Nanobody design against a Bacillota HTH merR-type domain-containing protein

Target, an HTH merR-type domain-containing protein from Bacillota (possibly one domain of it): MTIKEVSKKYGISTDTLRYYERIGLFPRIKRTASGIRNFDEEACEWIVFIKCMRDCDIQIAPLTQYVALSFEKGTERQRLDILKEQRARLVRQRDELDATLERLNKKVQHYEDVLNAQG

Starting nanobody, numbered sequentially along the chain: QVQLQESGGGTVQPGGSLKLSCSAAPERPIIFLGRGWFRQAPGQEREFVAGILSPLGDTYYADSVKGRFTISRDNAMNAVYLQMNSVKAEDTAVYYCAASKRFLPVKPQESYDYWGQGTQVTVSS

Predicted complex (target, then binder):
């Protein structure tokens, strides 16, 4: 598949795909004799894997580290720790959003009370 | 529409070997992040046998088959295999191929979205 075909099939811009290859988020993509990127099945497996991890909101730098560690033996604990840190980040973001919603709900309730008192 | 098809089932003597194959049909390849084999003996629940994760190829086995069975895949054929060696009577079961588009644990059957029809393996003298 060409980069344009991969982009359409998986919903990842061609610029993003080039960026991912450049930073080593997946293995270097083979080229045809004419120099065009040829995404074979293995490349597409990597694309789908990276998309799944990005859909879980795992940040690029930690994910790049995760992928690099996956080529080294005995790194299961280190890779798990990366995922735990990303989970903890999401929990903090959820808690912050809940706190923000709580403050906004108080403002909404106050405004409703003002409108009801005006009759 | 994904259809998984097992092949290679049959009768084998104790201590013998058998190789199961699973292909995805009919047409365009769907990328699976997980492929697995399960089995179900009469009167028992379906149990995990072996699994393989993409793209890194990590493999996992039930304790009862570890060292005897090997899961593998062929990217060019879009196929997954189960090499069964040193088979025992307790390996007699219907074997099911399974696949997932998600990166999930390989052992729970709930991780898999697609299932084959099953192929019978019978270990008898």
């Amino acid at each position: 598949m060409t980069i344009k075909e991969v982009s359409k099939k998986y919903g990842i811009s061609t610029d993003t795909l080039r960026y991912y290859e450049r930073i080593g988020l997946f293995p270097r993509i083979k080229r045809t004799a004419s120099g065009i990127r040829n995404f074979d099945e293995e490349a597409c497996e990597w694309i789908v894997f990276i998309k799944c991890m990005r859909d879980c909101d795992i940040q690029i730098a930690p994910l790049t580290q995760y992928v690099a560690l996956s080529f080294e033996k005995g790194t299961e604990r280190q890779r798990l720790d990366i995922l735990k840190e990303q989970r903890a980040r999401l929990v903090r973001q959820r808690d912050e959003l809940d706190a923000t919603l709580e403050r906004l709900n108080k403002k909404v309730q106050h405004y409703e009370d003002v409108l009801n008192a005006q009759g | 529409q994904v259809q998984l098809q097992e092949s290679g089932g049959g009768t084998v003597q104790p201590g013998g070997s058998l190789k199961l194959s699973c292909s995805a049909a009919p047409e365009r390849p769907i990328i699976f992040l997980g492929r697995g084999w399960f089995r179900q003996a009469p009167g028992q629940e379906r149990e995990f046998v072996a699994g393989i994760l993409s793209p890194l190829g990590d493999t996992y086995y039930a304790d009862s088959v570890k060292g005897r069975f090997t899961i593998s895949r062929d990217n060019a054929m879009n196929a997954v295999y189960l090499q069964m060696n040193s088979v025992k009577a307790e390996d007699t079961a219907v074997y099911y191929c399974a696949a997932s588009k998600r990166f999930l644990p390989v052992k729970p059957q709930e991780s898999y979205d697609y299932w084959g029809q099953g192929t019978q393996v019978t270990v008898s003298s």

All structures and binding effects here are computed, and none has been checked by experiment.

The first trial makes the replacements K101V and R102E in CDR3, and with both in place, predicted binding is stronger than for the starting design. K101 only brushes the target's C52. Afterward V101 brushes target V48, and E102 reaches C52, whereas R102 had no stable contact. Shedding positive charge beside a nonpolar patch may help, but neither replacement can be credited alone. Both carry forward.

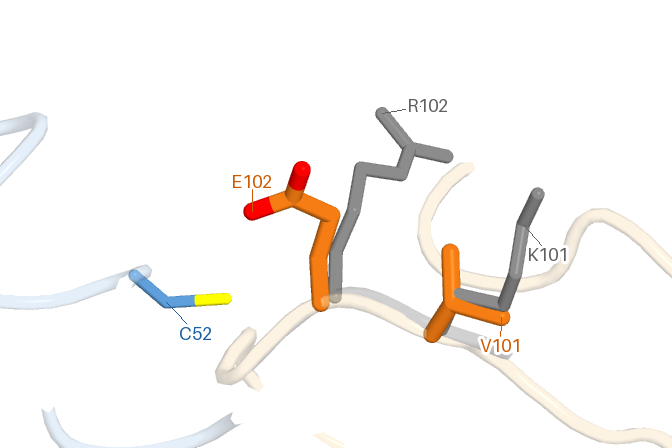
K101V and R102E near target C52, with old side chains gray, new ones orange and target residues blue. Each close-up shows one of several predicted models, with close polar atoms joined by dashes; only those that persist from model to model count as bonds in the text.

Next, R35K in CDR1 and L53A in CDR2 give a large loss in predicted affinity. Neither position holds a lasting contact with the target before or after, so the contacts don't explain it. One or both original residues may support the loops from within. The pair is dropped.

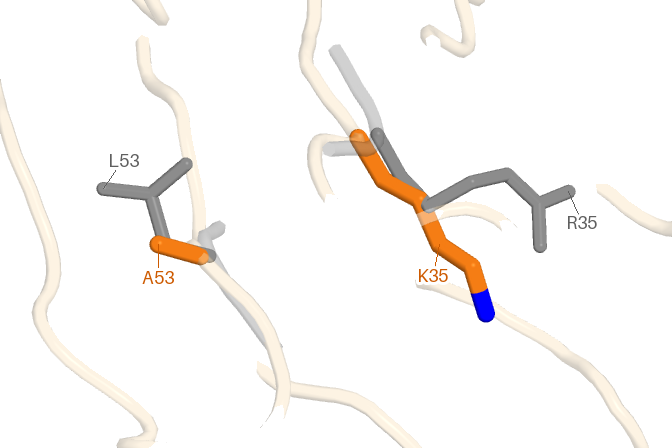
R35K and L53A, with no target residue close enough to draw.

Judged against the best design so far, the variant with F32K in CDR1 and V101L in CDR3 has a much looser predicted hold. F32 lightly touches target E45 and V101 lightly touches V48, but the variant has no reliable placement on the target. Losing the aromatic ring might unsettle CDR1, or leucine might crowd CDR3. Neither replacement stays.

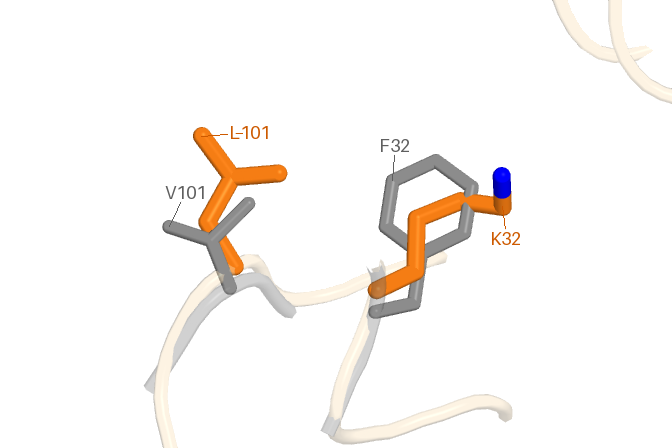
F32K and V101L, with no target residue in range.

Combining P55N in CDR2 with F103H in CDR3 brings a sharp decrease in predicted binding. P55 lies against the target's E45, W46 and F49, and F103 also rests on F49. The variant cannot be positioned with confidence, plausibly because both new side chains bring polar groups to an aromatic surface. Both are discarded.

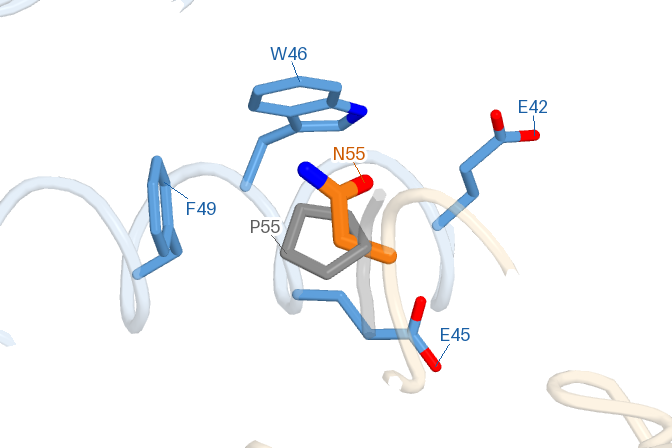
P55N laid onto the earlier design's pose, with target E42, E45, W46 and F49.

For S54R in CDR2, predicted binding is much lower. S54 just grazes target E45, so arginine looks like a chance for a salt bridge, yet no dependable binding arrangement emerges. The long, charged side chain probably fits poorly here, and the binder's framework R73 already pairs with E45. Serine stays.

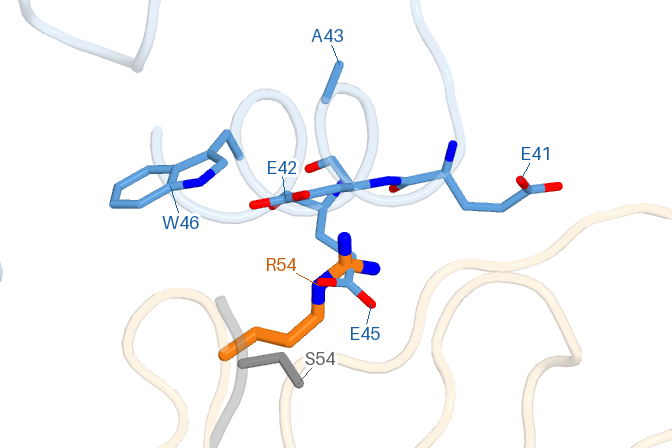
S54R laid onto the earlier design's pose, with target E41, E42, A43, E45 and W46.

With L33R in CDR1 and F103L in CDR3 included, the binder is expected to fall far behind the best design so far. L33 nestles against target V48, F49 and C52, with F103 also on F49, while the variant's placement is uncertain. A charge in this greasy patch is a likely problem, though losing the ring could matter too. The pair is set aside.

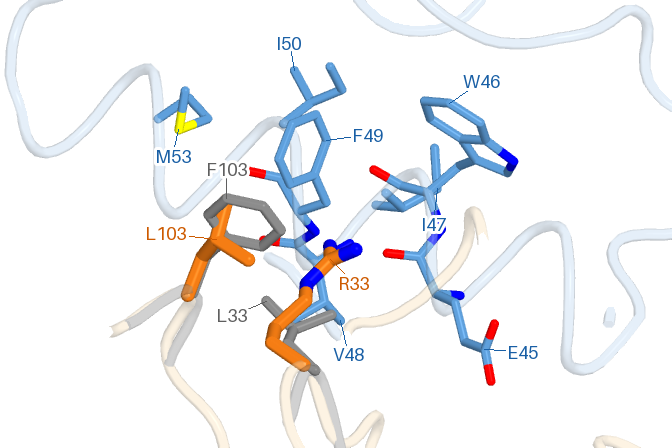
L33R and F103L laid onto the earlier design's pose, with target E45, W46, I47, V48, F49, I50 and M53.

With E102P in CDR3, modelled binding is far weaker than for the best design so far. E102 only skims target C52, so that contact hardly accounts for the variant lacking a credible pose. Proline restricts the backbone and removes its amide hydrogen, which may distort the loop leading into F103. Glutamate stays.

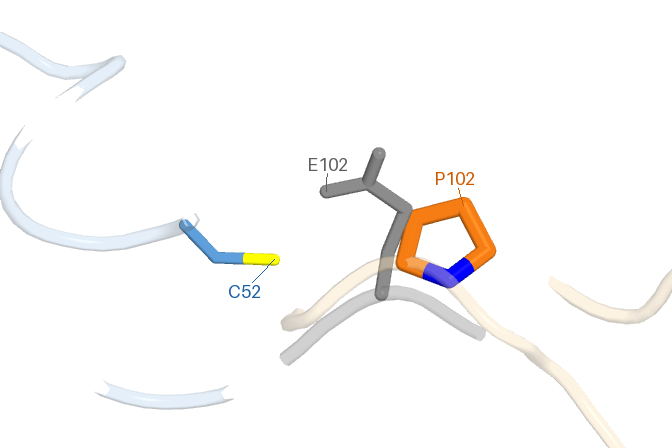
E102P beside target C52.

The CDR2 replacements S54I and T59I yield a gain in predicted affinity. Where serine grazed target E45, I54 packs against it, presumably along the nonpolar stem of the glutamate. Position 59 has no persistent target contact as either residue. That makes I54 the more obvious explanation, though the trial doesn't isolate it. Both carry forward.

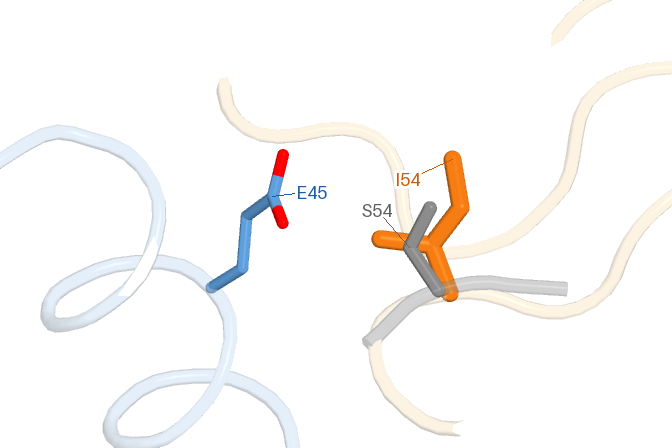
S54I beside target E45.

Compared with this updated design, the P55V variant has a much looser predicted grip. The CDR2 proline sits on target E45, W46 and F49, and with valine no trustworthy complex is found. Valine is also small and nonpolar, so the site seems to depend on proline's ring shape or the turn it imposes. Proline is retained.

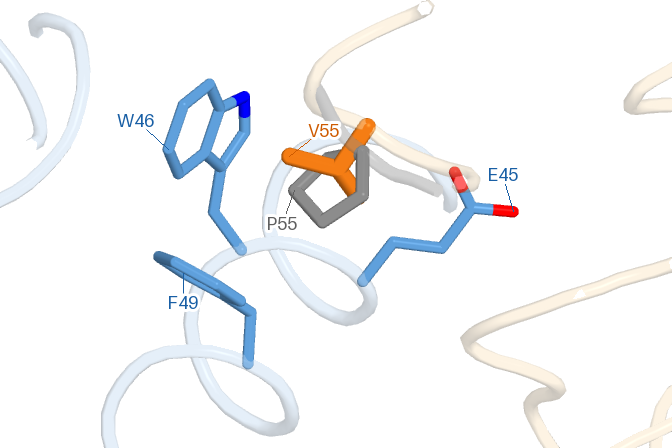
P55V with target E45, W46 and F49.

Pairing P29K in CDR1 with P55I in CDR2 produces a steep decrease in computed binding. P29 has a glancing contact with target K9, P55 lies on E45, W46 and F49, and the variant has no convincing pose. Lysine could repel K9, but the valine result suggests that losing P55 may be enough. Neither replacement is kept.

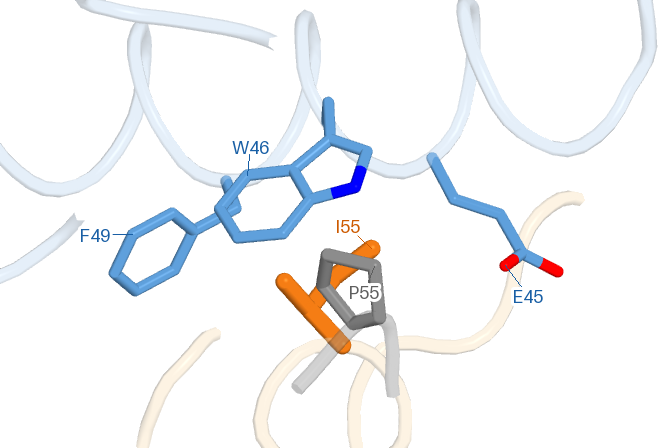
P55I with target E45, W46 and F49.

For K107A in CDR3, predicted binding holds about steady. Neither lysine nor alanine makes a stable contact with the target, which fits a side chain that contributes little to the interface. The best design so far keeps K107.

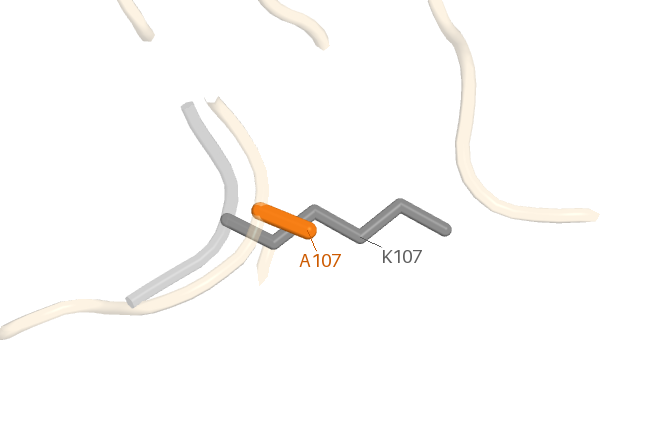
K107A, with no target residue near enough to show.

Carrying L56W in CDR2, the binder is predicted to badly underperform the best design so far. L56 fits against target W46, F49, Y66 and S70, whereas the tryptophan variant can't be placed reliably. An aromatic neighborhood might seem to invite another ring, but this space probably suits leucine's smaller, more adaptable shape. Leucine stays.

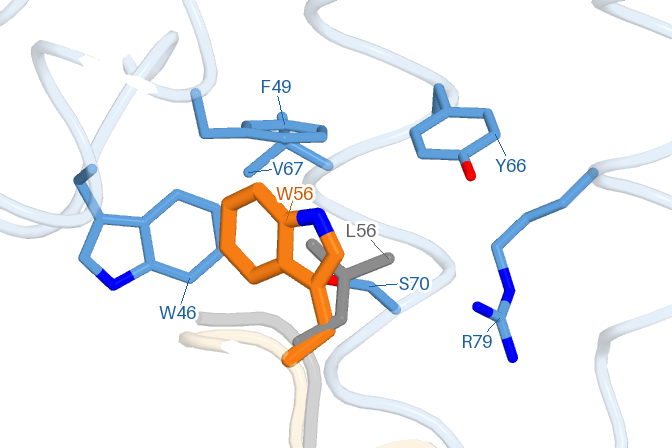
L56W laid onto the earlier design's pose, with target W46, F49, Y66, V67, S70 and R79.

With R28K in CDR1 and E102I in CDR3, predicted binding is about the same as for the best design so far. K28 forms a salt bridge with target E41, where arginine had no regular partner, and I102 packs against C52, which glutamate only skimmed. Added contacts need not add up to a benefit, perhaps because an exposed salt bridge competes with water. Neither replacement is adopted.

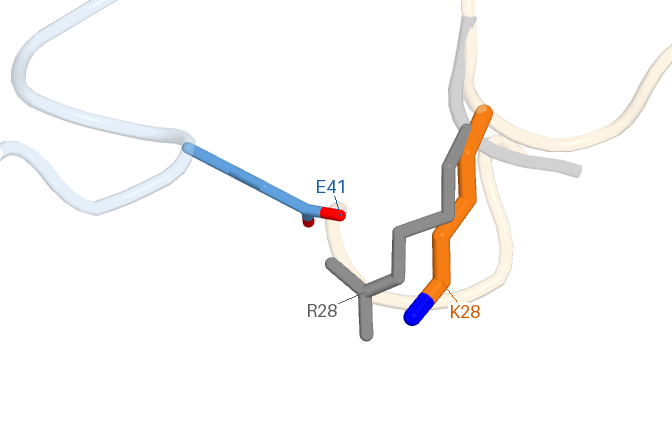
R28K beside target E41.

G34Q in CDR1 gives a gain in predicted affinity. Neither glycine nor glutamine has a sustained target contact, and the binder's L56 even loses its packing on target S70, so the contacts don't explain the result. Replacing a flexible glycine may steady the loop next to L33. G34Q carries forward.

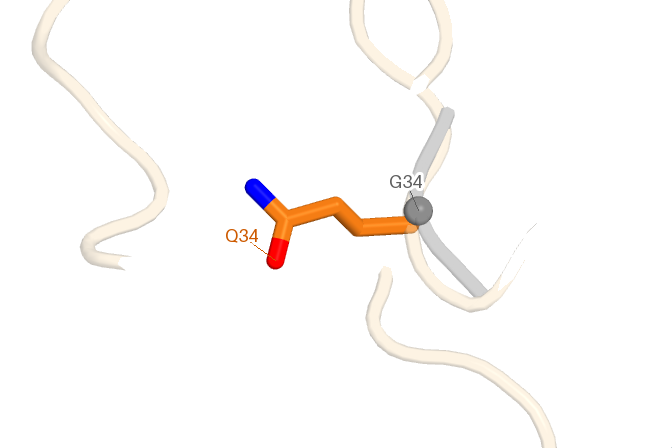
G34Q, with no target residue close enough to draw.

Against the best design so far, the variant with P55M and D58L in CDR2 has a far looser modelled hold. It gives up the proline on target E45, W46 and F49, along with the salt bridge from D58 to target R79, and no confident placement results. Leucine does remove a like charge near target E76, but any relief evidently can't offset the rest. Both replacements are dropped.

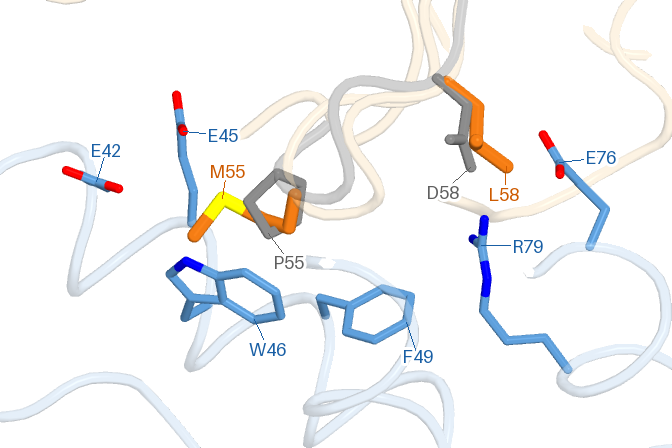
P55M and D58L laid onto the earlier design's pose, with target E42, E45, W46, F49, E76 and R79.

Making I54T in CDR2 together with E102G in CDR3 causes a large decrease in predicted binding. Threonine only grazes target E45, where isoleucine packed, and glycine loses the light touch on C52. Thinner packing, a floppier CDR3 or both could be responsible. Neither is kept.

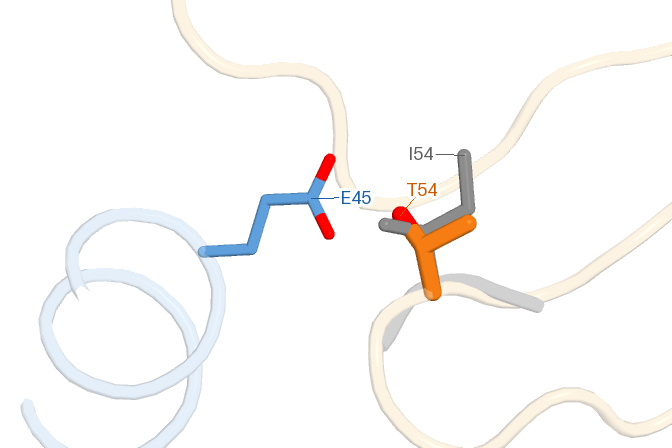
I54T beside target E45.

The best design overall carries G34Q, S54I, T59I, K101V and R102E. It is predicted to bind far better than the starting nanobody, with a confidently modelled interface.

Final design: QVQLQESGGGTVQPGGSLKLSCSAAPERPIIFLQRGWFRQAPGQEREFVAGILIPLGDIYYADSVKGRFTISRDNAMNAVYLQMNSVKAEDTAVYYCAASVEFLPVKPQESYDYWGQGTQVTVSS

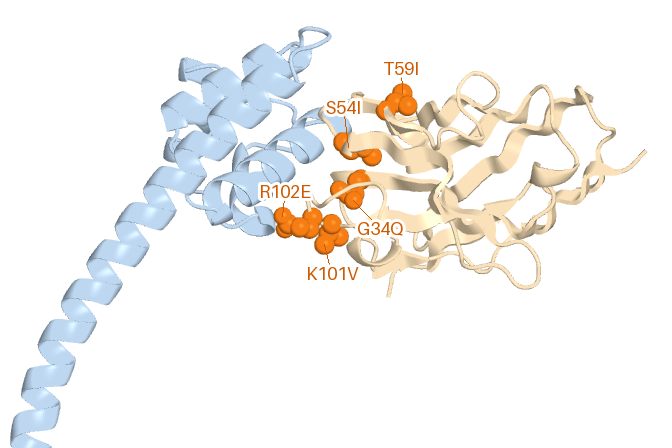
The whole final complex, with the target pale blue, the binder pale orange and side chains that differ from the start as orange spheres.

For this target, the predictions favor closely fitting nonpolar side chains over the helical surface around E45, W46, V48, F49 and C52. The binder's I31 covers E45 and V48, L33 covers V48, F49 and C52, and F103 rests on F49 and M53. In CDR2, the favored set is isoleucine at 54 against E45, proline at 55 on E45, W46 and F49, and leucine at 56 among W46, F49 and Y66. Around that core, binder R73 forms a salt bridge with target E45, and binder D58 pairs with target R79 despite the nearby E76. Binder Q34 is favored even without direct contact, while position 107 tolerates alanine.

The predictions argue most directly against arginine at binder position 54, valine at 55, tryptophan at 56 and proline at 102, and every variant lacking P55 fares much worse. Paired replacements also suggest keeping charged or polar groups out of positions 33 and 103, and being careful with F32, R35 and L53, which may support the loops while making little or no contact with the target.